# Minibinder designs against arsenate reductase

The target was arsenate reductase from Flammeovirgaceae.

Target sequence: MKPNQFIYNGKKLLDKKLLGYAKAVNMDFSEKDIAKNNITPSQLFELSDKLDKKLIDMIYINIPEMDLIDVSQSYSDYDIATLVVNNPNILRTPIVYLEDEPFIADDIMDINKIGELAQ

Starting binder: HGLSRAERRALRREEIAELRELLEELRELRAERPEAVSEDVAEVVADFIAVAERIAGSENEEKLRRLDRKIAVNIRIVRRLIRERRQ

Folding the sequences together gives this model.
């Protein structure tokens, strides 16, 4: 994947609002809407490596899409990647994909991180 | 040499009030020129203020100090945005 991307889910209200905020503060990032262009397992593994996070720590576990999944079980990275590909809403988004300090920005209290990038 | 807990609480309330005034300025700018700033900016600032007010009720001093820094940064960002879009 190219660095300097704002990876978001166009079906999530918070993600759409944060994208609009990022554009308004003149953030010069390309946009990736995972609801339109589904994320791939190889992209997920790249994000996991760059974020220094296990795939299990990059998903929401308390949402309806996960109701039939026993998250206390041990799942391979491939199993989790398959879940995300089939259920994009479980991926924690937005993800600000940077070359050196990427981060997940799914908390409204993190808008200062987005605003400071445009400075 | 630092501010007391009560003084920090009062300052925090003043800074949240300042953010509320900036939010009103954003709304006024949008009413005059809808293309100058997206509705999403006002909504994000409003959501931040609501969360900040909730955290302000915390007794966790480290959480409150982090909140104070985030409020200060967002005041500067929003002021700059308004100034730039009024040009």
């Amino acid at each position: 994947m190219k660095p300097n991307q704002f990876i978001y889910n166009g079906k999530k209200l918070l993600d759409k609002k944060l994208l609009g905020y990022a554009k308004a503060v003149n953030m010069d990032f390309s946009e990736k809407d995972i609801a339109k262009n589904n994320i791939t397992p190889s992209q997920l593994f790249e994000l996991s490596d760059k974020l220094d996070k296990k795939l299990i720590d990059m998903i929401y576990i308390n949402i309806p899409e996960m109701d039939l999944i026993d998250v206390s079980q041990s799942y391979s990275d491939y199993d989790i990647a398959t879940l995300v590909v089939n259920n994009p809403n479980i991926l924690r988004t937005p993800i600000v994909y940077l070359e050196d300090e990427p981060f997940i920005a799914d908390d409204i209290m993190d808008i200062n991180k987005i605003g400071e990038l445009a400075q | 040499h630092g501010l007391s807990r009560a003084e920090r609480r009062a300052l925090r309330r003043e800074e949240i009030a300042e953010l509320r005034e900036l939010l009103e300025e954003l709304r006024e700018l949008r009413a005059e020129r809808p293309e100058a700033v997206s509705e999403d900016v006002a909504e994000v600032v409003a959501d931040f203020i609501a969360v900040a007010e909730r955290i302000a009720g915390s007794e966790n001093e480290e959480k409150l100090r982090r909140l104070d820094r985030k409020i200060a940064v967002n005041i500067r960002i929003v002021r700059r945005l308004i100034r730039e879009r009024r040009q």

Every structure and binding outcome here was predicted by computation, and none was measured.

## Design 1: V to A at position 44, D to L at position 47, R to A at position 85

The starting binder served as the template, the best design so far. Its V44 lay against target K17, Y21 and I111, D47 formed a salt bridge with K17 and touched I108, and R85 hydrogen-bonded to the backbone of A24. The modelled interaction got much weaker, with no reliable placement. Removing two polar links and some hydrophobic bulk together was probably too costly.

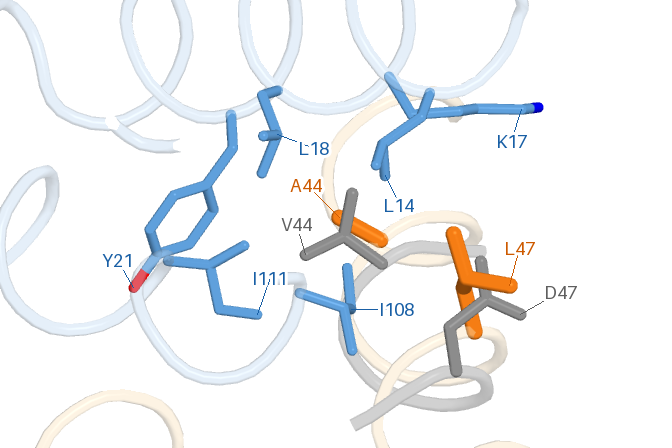
V to A at position 44 and D to L at position 47 near target K17, Y21 and I108, with old side chains gray, new ones orange and target residues blue. The close-ups each come from a single predicted structure, whose polar contacts are dashed; only those that persist from model to model count as bonds in the text.

## Design 2: G to N at position 2, V to A at position 44, V to I at position 73

G2 had no lasting target contact, V44 met target K17, Y21 and I111, and V73 met N112 and E116. This design was a poorer predicted binder. I73 kept the same partners, but A44 only grazed the target, and binder R80 lost its hydrogen bond to target Q119. New contacts elsewhere apparently did not compensate.

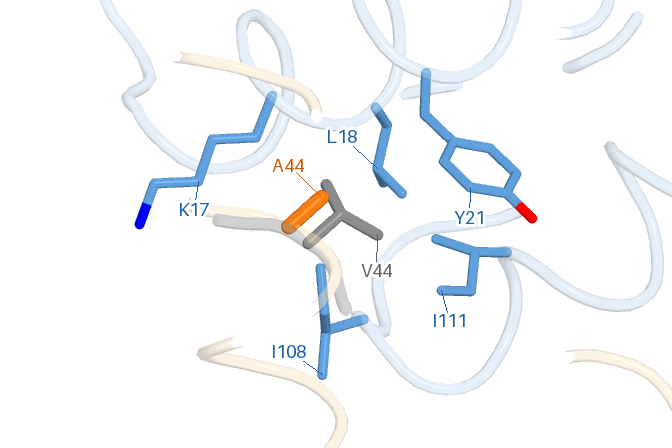
V to A at position 44 near target K17, Y21 and I111.

## Design 3: V to F at position 44, R to H at position 80

V44 sat against target K17, Y21 and I111, while R80 hydrogen-bonded to Q119. The design was predicted to bind far worse and could not be placed with confidence. Phenylalanine may have crowded the space, and histidine may have fallen short of Q119.

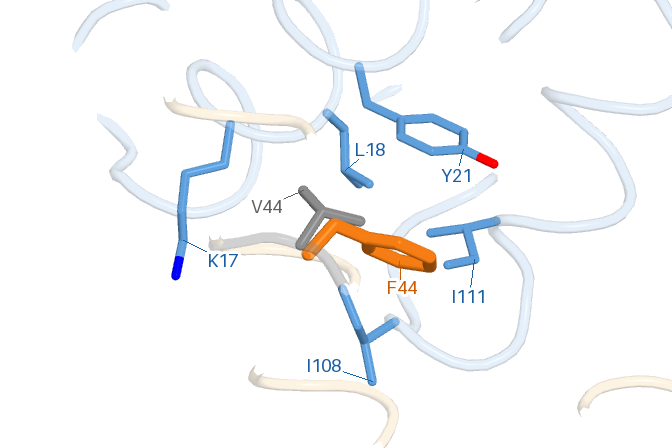
V to F at position 44, overlaid on the template's pose near target K17, Y21 and I111.

## Design 4: E to R at position 43, L to P at position 81

E43 rested on target K17, and L81 just brushed A24. Predicted binding fell sharply, leaving no dependable complex. Arginine put a positive charge beside a lysine and proline tends to break helices, so either could have been responsible.

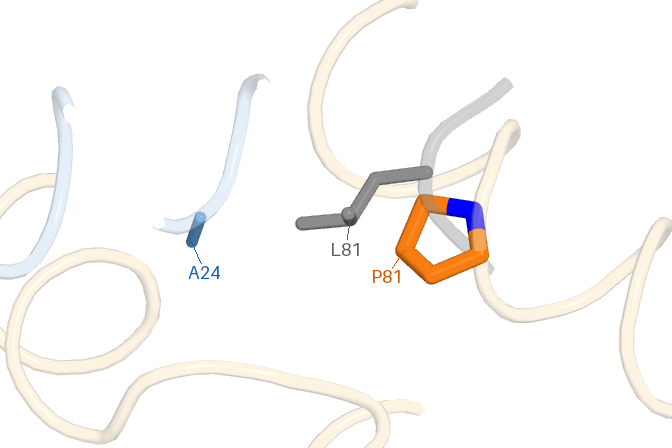
L to P at position 81, overlaid on the template's pose beside target A24.

## Design 5: D to E at position 40, D to Q at position 47

D40 touched target K17 and G20, and D47 paired with K17's charge. The result was a much poorer predicted binder. E40 kept both neighbours, whereas neutral Q47 touched only I108. The missing salt bridge was the likeliest cause, although binder R80 also lost its hydrogen bond.

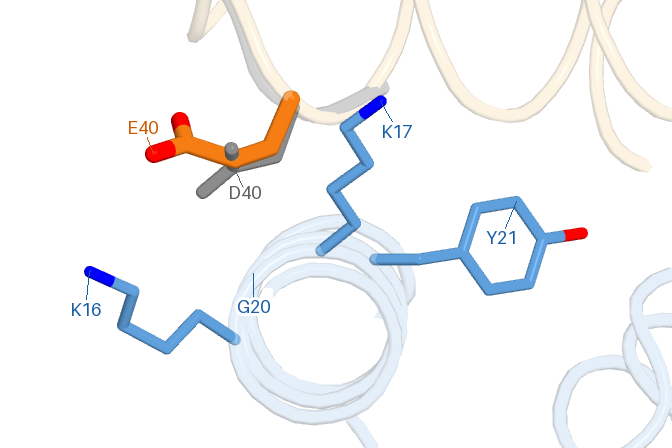
D to E at position 40 near target K17 and G20.

## Design 6: D to L at position 40, V to H at position 51, I to T at position 55

D40 bordered target K17 and G20, V51 covered I108 and M109, and I55 touched M109. The modelled interaction weakened greatly, and the binder's position became uncertain. Two more polar side chains may have covered the hydrophobic patch around M109 poorly.

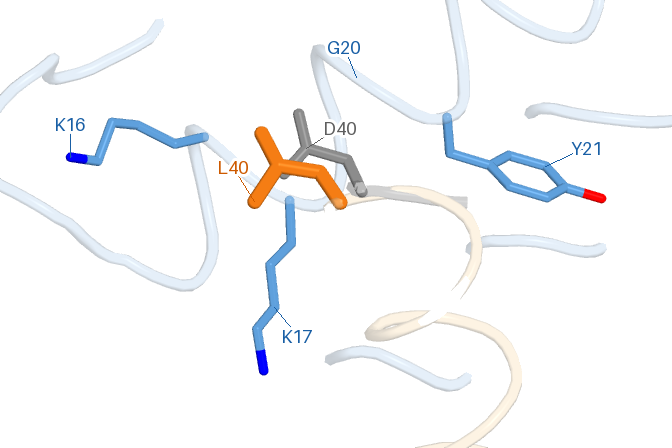
D to L at position 40 near target K17 and G20.

## Design 7: V to K at position 51, N to D at position 74

V51 contacted target I108 and M109, and N74 contacted I111 and N112. This pair was predicted to bind much worse. K51 kept its neighbours and added a salt bridge to target D107, but D74 lost N112, and binder R80's hydrogen bond disappeared. A negative charge against hydrophobic I111 was a plausible culprit.

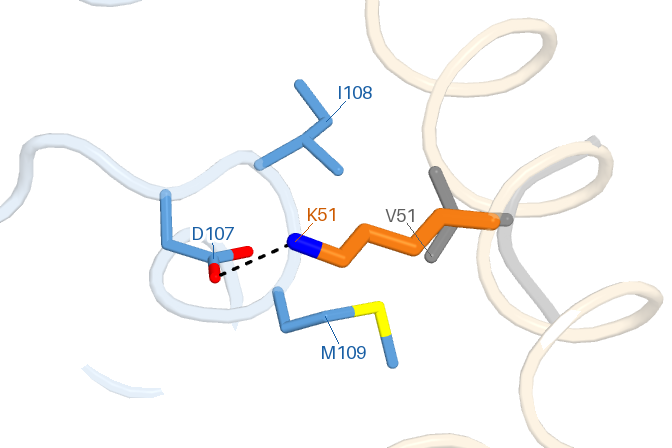
V to K at position 51 near target D107, I108 and M109.

## Design 8: V to A at position 44, F to Q at position 48

V44 and F48 both touched target I111, with V44 also meeting K17 and Y21, and F48 meeting M109. A far poorer predicted binder resulted, without a trustworthy pose. Losing the aromatic ring while shrinking its neighbour probably stripped too much hydrophobic surface from the centre of the interface.

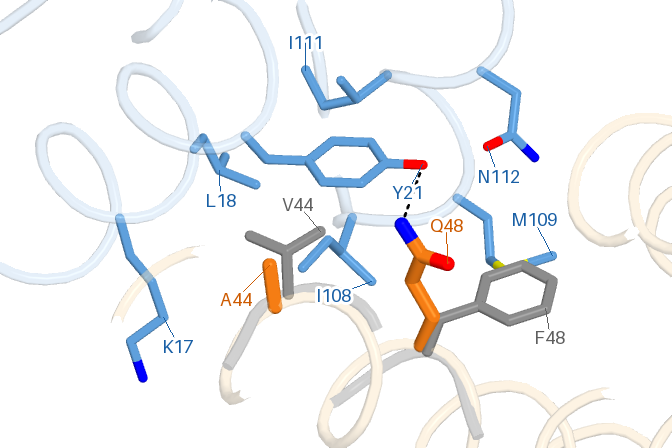
V to A at position 44 and F to Q at position 48 near target Y21, M109 and I111.

## Design 9: A to E at position 36, K to R at position 70

A36, in a loop, had no consistent target contact, and K70 leaned on target M109. The modelled interaction got weaker. E36 made no steady contact either, while R70 gained a hydrogen bond to M109's backbone, a salt bridge with D110 and contact with N112. These gains did not explain the decline.

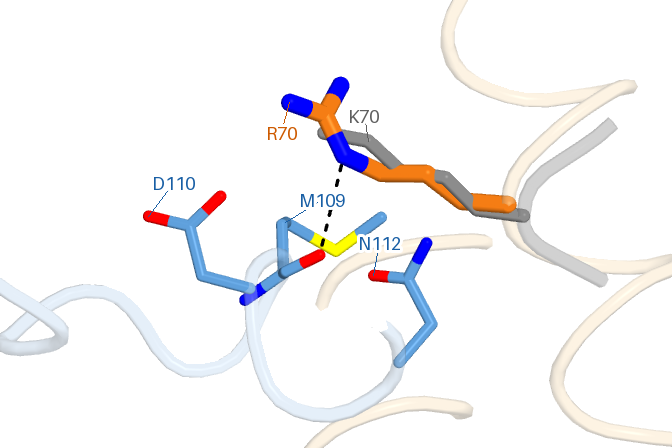
K to R at position 70 near target M109, D110 and N112.

## Design 10: D to Y at position 40, V to K at position 51, N to Q at position 74

D40 adjoined target K17 and G20, V51 lay on I108 and M109, and N74 met I111 and N112. The design was predicted to bind better, and all three mutations entered the template.

Y40 extended to target K16, K51 again bridged to D107, and Q74 hydrogen-bonded to Y21 while touching I111. Binder E43 also gained a salt bridge with target K17. An aromatic ring can lie along lysine's hydrocarbon chain, and glutamine reaches farther than asparagine without adding charge. Since K51 also appeared in design 7, its salt bridge alone evidently did not ensure a gain.

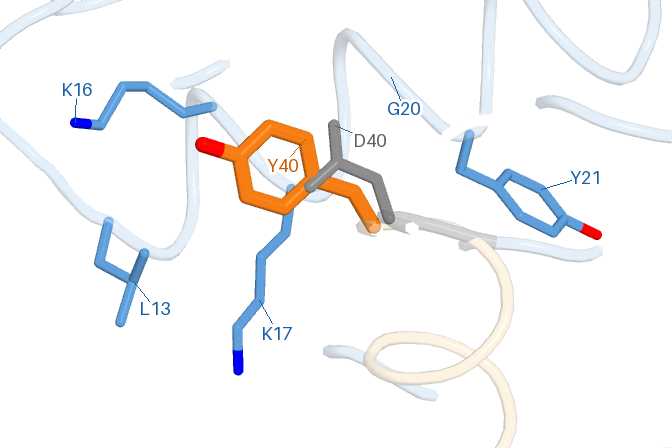
D to Y at position 40 near target K16, K17 and G20.

## Design 11: Q to R at position 74, R to E at position 80

In the new template, Q74 hydrogen-bonded to target Y21 and touched I111, while R80 only skimmed A118 and Q119. Predicted binding became much worse, with no convincing arrangement. Arginine's bulk and charge may have fitted badly beside I111, though the charge reversal at position 80 could have contributed.

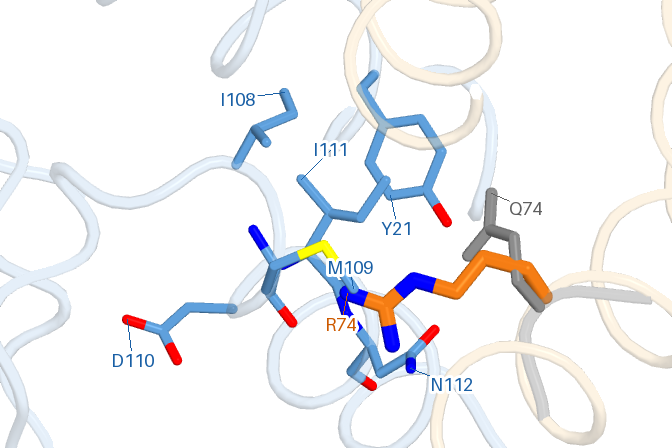
Q to R at position 74, overlaid on the template's pose near target Y21, I111 and N112.

## Design 12: A to F at position 52, K to R at position 70

A52 scarcely reached target M109. K70 rested on M109 and made a backbone hydrogen bond with N112. The modelled interaction got far weaker. F52 added no real contact, and although R70 hydrogen-bonded to M109's backbone, binder Y40, V44 and F48 each lost a partner. The extra bulk may have shifted the binder's seating.

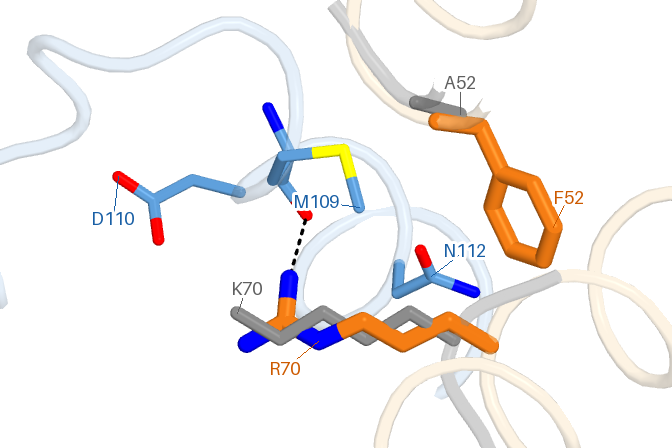
K to R at position 70 and A to F at position 52 near target M109 and N112.

## Design 13: F to P at position 48, Q to I at position 74

F48 spanned target I108, M109 and I111, and Q74 hydrogen-bonded to Y21. This was a much poorer predicted binder, and its placement was unresolved. Proline removed the ring and probably distorted the second helix, while isoleucine could not supply the hydrogen bond.

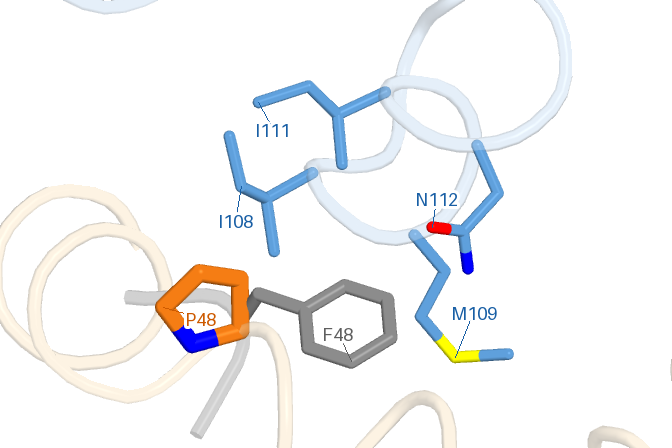
F to P at position 48 near target I108, M109 and I111.

## Design 14: S to D at position 38, V to A at position 44

Loop residue S38 grazed target G20, and V44 contacted K17, L18, Y21 and I111. The modelled interaction got stronger, so both mutations were carried forward.

D38 settled against target G20, and A44 retained only Y21. Binder D47, F48 and Q74 gained contact with target K17, N112 and Y21 respectively, while some contacts went, including E43's salt bridge. Alanine may have let the helices reseat. It had appeared in three poorer designs, so its effect probably depended on the surrounding residues, or D38 supplied the gain.

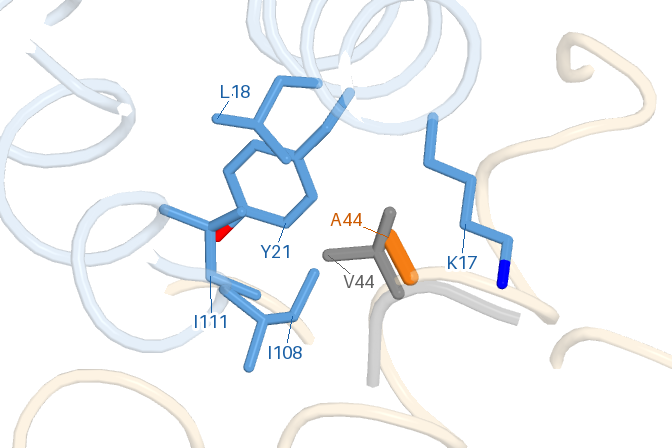
V to A at position 44 near target K17, L18, Y21 and I111.

## Design 15: E to S at position 43, D to G at position 47

Both acidic residues touched target K17, with D47 also forming the salt bridge and contacting I108. The design was predicted to bind far worse, and no credible pose emerged. K17 was deprived of both carboxylates, and glycine may also have loosened the helix.

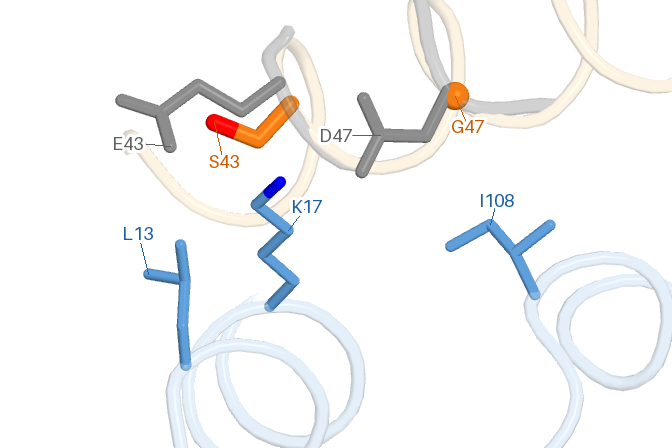
D to G at position 47 and E to S at position 43, overlaid on the template's pose near target K17 and I108.

## Design 16: A to S at position 52, K to G at position 70

A52 had no persistent target contact, while K70 touched target M109 and made a backbone hydrogen bond with N112. This proved a better predicted binder and became the template.

S52 and G70 hardly touched the target. However, binder I55 regained target M109 and Q74 added a hydrogen bond to N112, as binder A44, V73 and R80 each gave up a contact. Less bulk at position 70 may have allowed a better fit, consistent with both arginine designs faring worse, but neither mutation was tested alone.

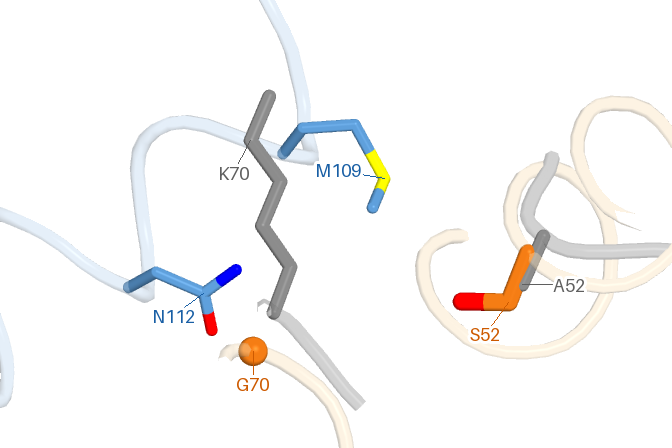
K to G at position 70 and A to S at position 52 near target M109 and N112.

## The final design

Design 16 was the best overall, with a confidently modelled interface and far better predicted binding than the start. It carried the mutations from designs 10, 14 and 16.

Final binder: HGLSRAERRALRREEIAELRELLEELRELRAERPEAVDEYVAEAVADFIAKSERIAGSENEEKLRRLDRGIAVQIRIVRRLIRERRQ

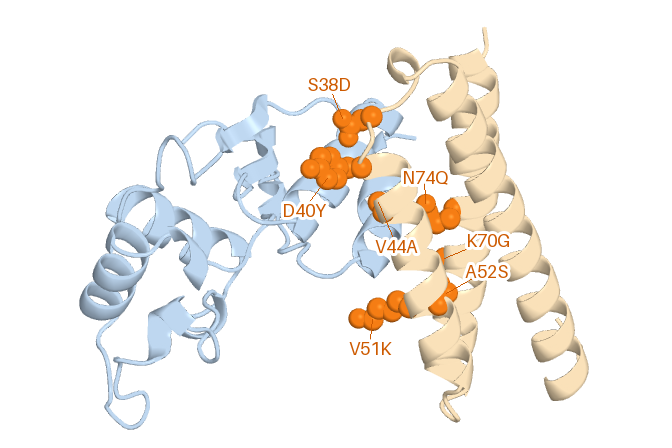
The whole final complex, with the target pale blue, the binder pale orange and side chains that differ from the start as orange spheres.

## What the target wanted from a binder

The predictions favored a hydrophobic centre flanked by matched charges. On the binder's second helix, this meant aromatic F48 against target M109 and I111, I55 on M109, and acidic D47 paired with target K17, with E43 nearby. Y40 lay along target L13, K16 and K17, and K51 crossed I108 and M109 to reach D107. Position 44 took a small side chain, with alanine favored only alongside D38 in the later template.

On the third helix, they favored a neutral amide at position 74, where glutamine hydrogen-bonded to target Y21 and N112, and little bulk at positions 70 and, across the bundle, 52. Binder V73, I77, L81 and R85 completed the edge against target E116, G115 and A24.

Predicted binding suffered in designs that replaced D47 or F48, put a charge or isoleucine at position 74, enlarged positions 44, 52 or 70, or placed proline in a helix. Because mutations always came in groups, these preferences remained inferences, and extra contacts alone did not guarantee a better predicted binder.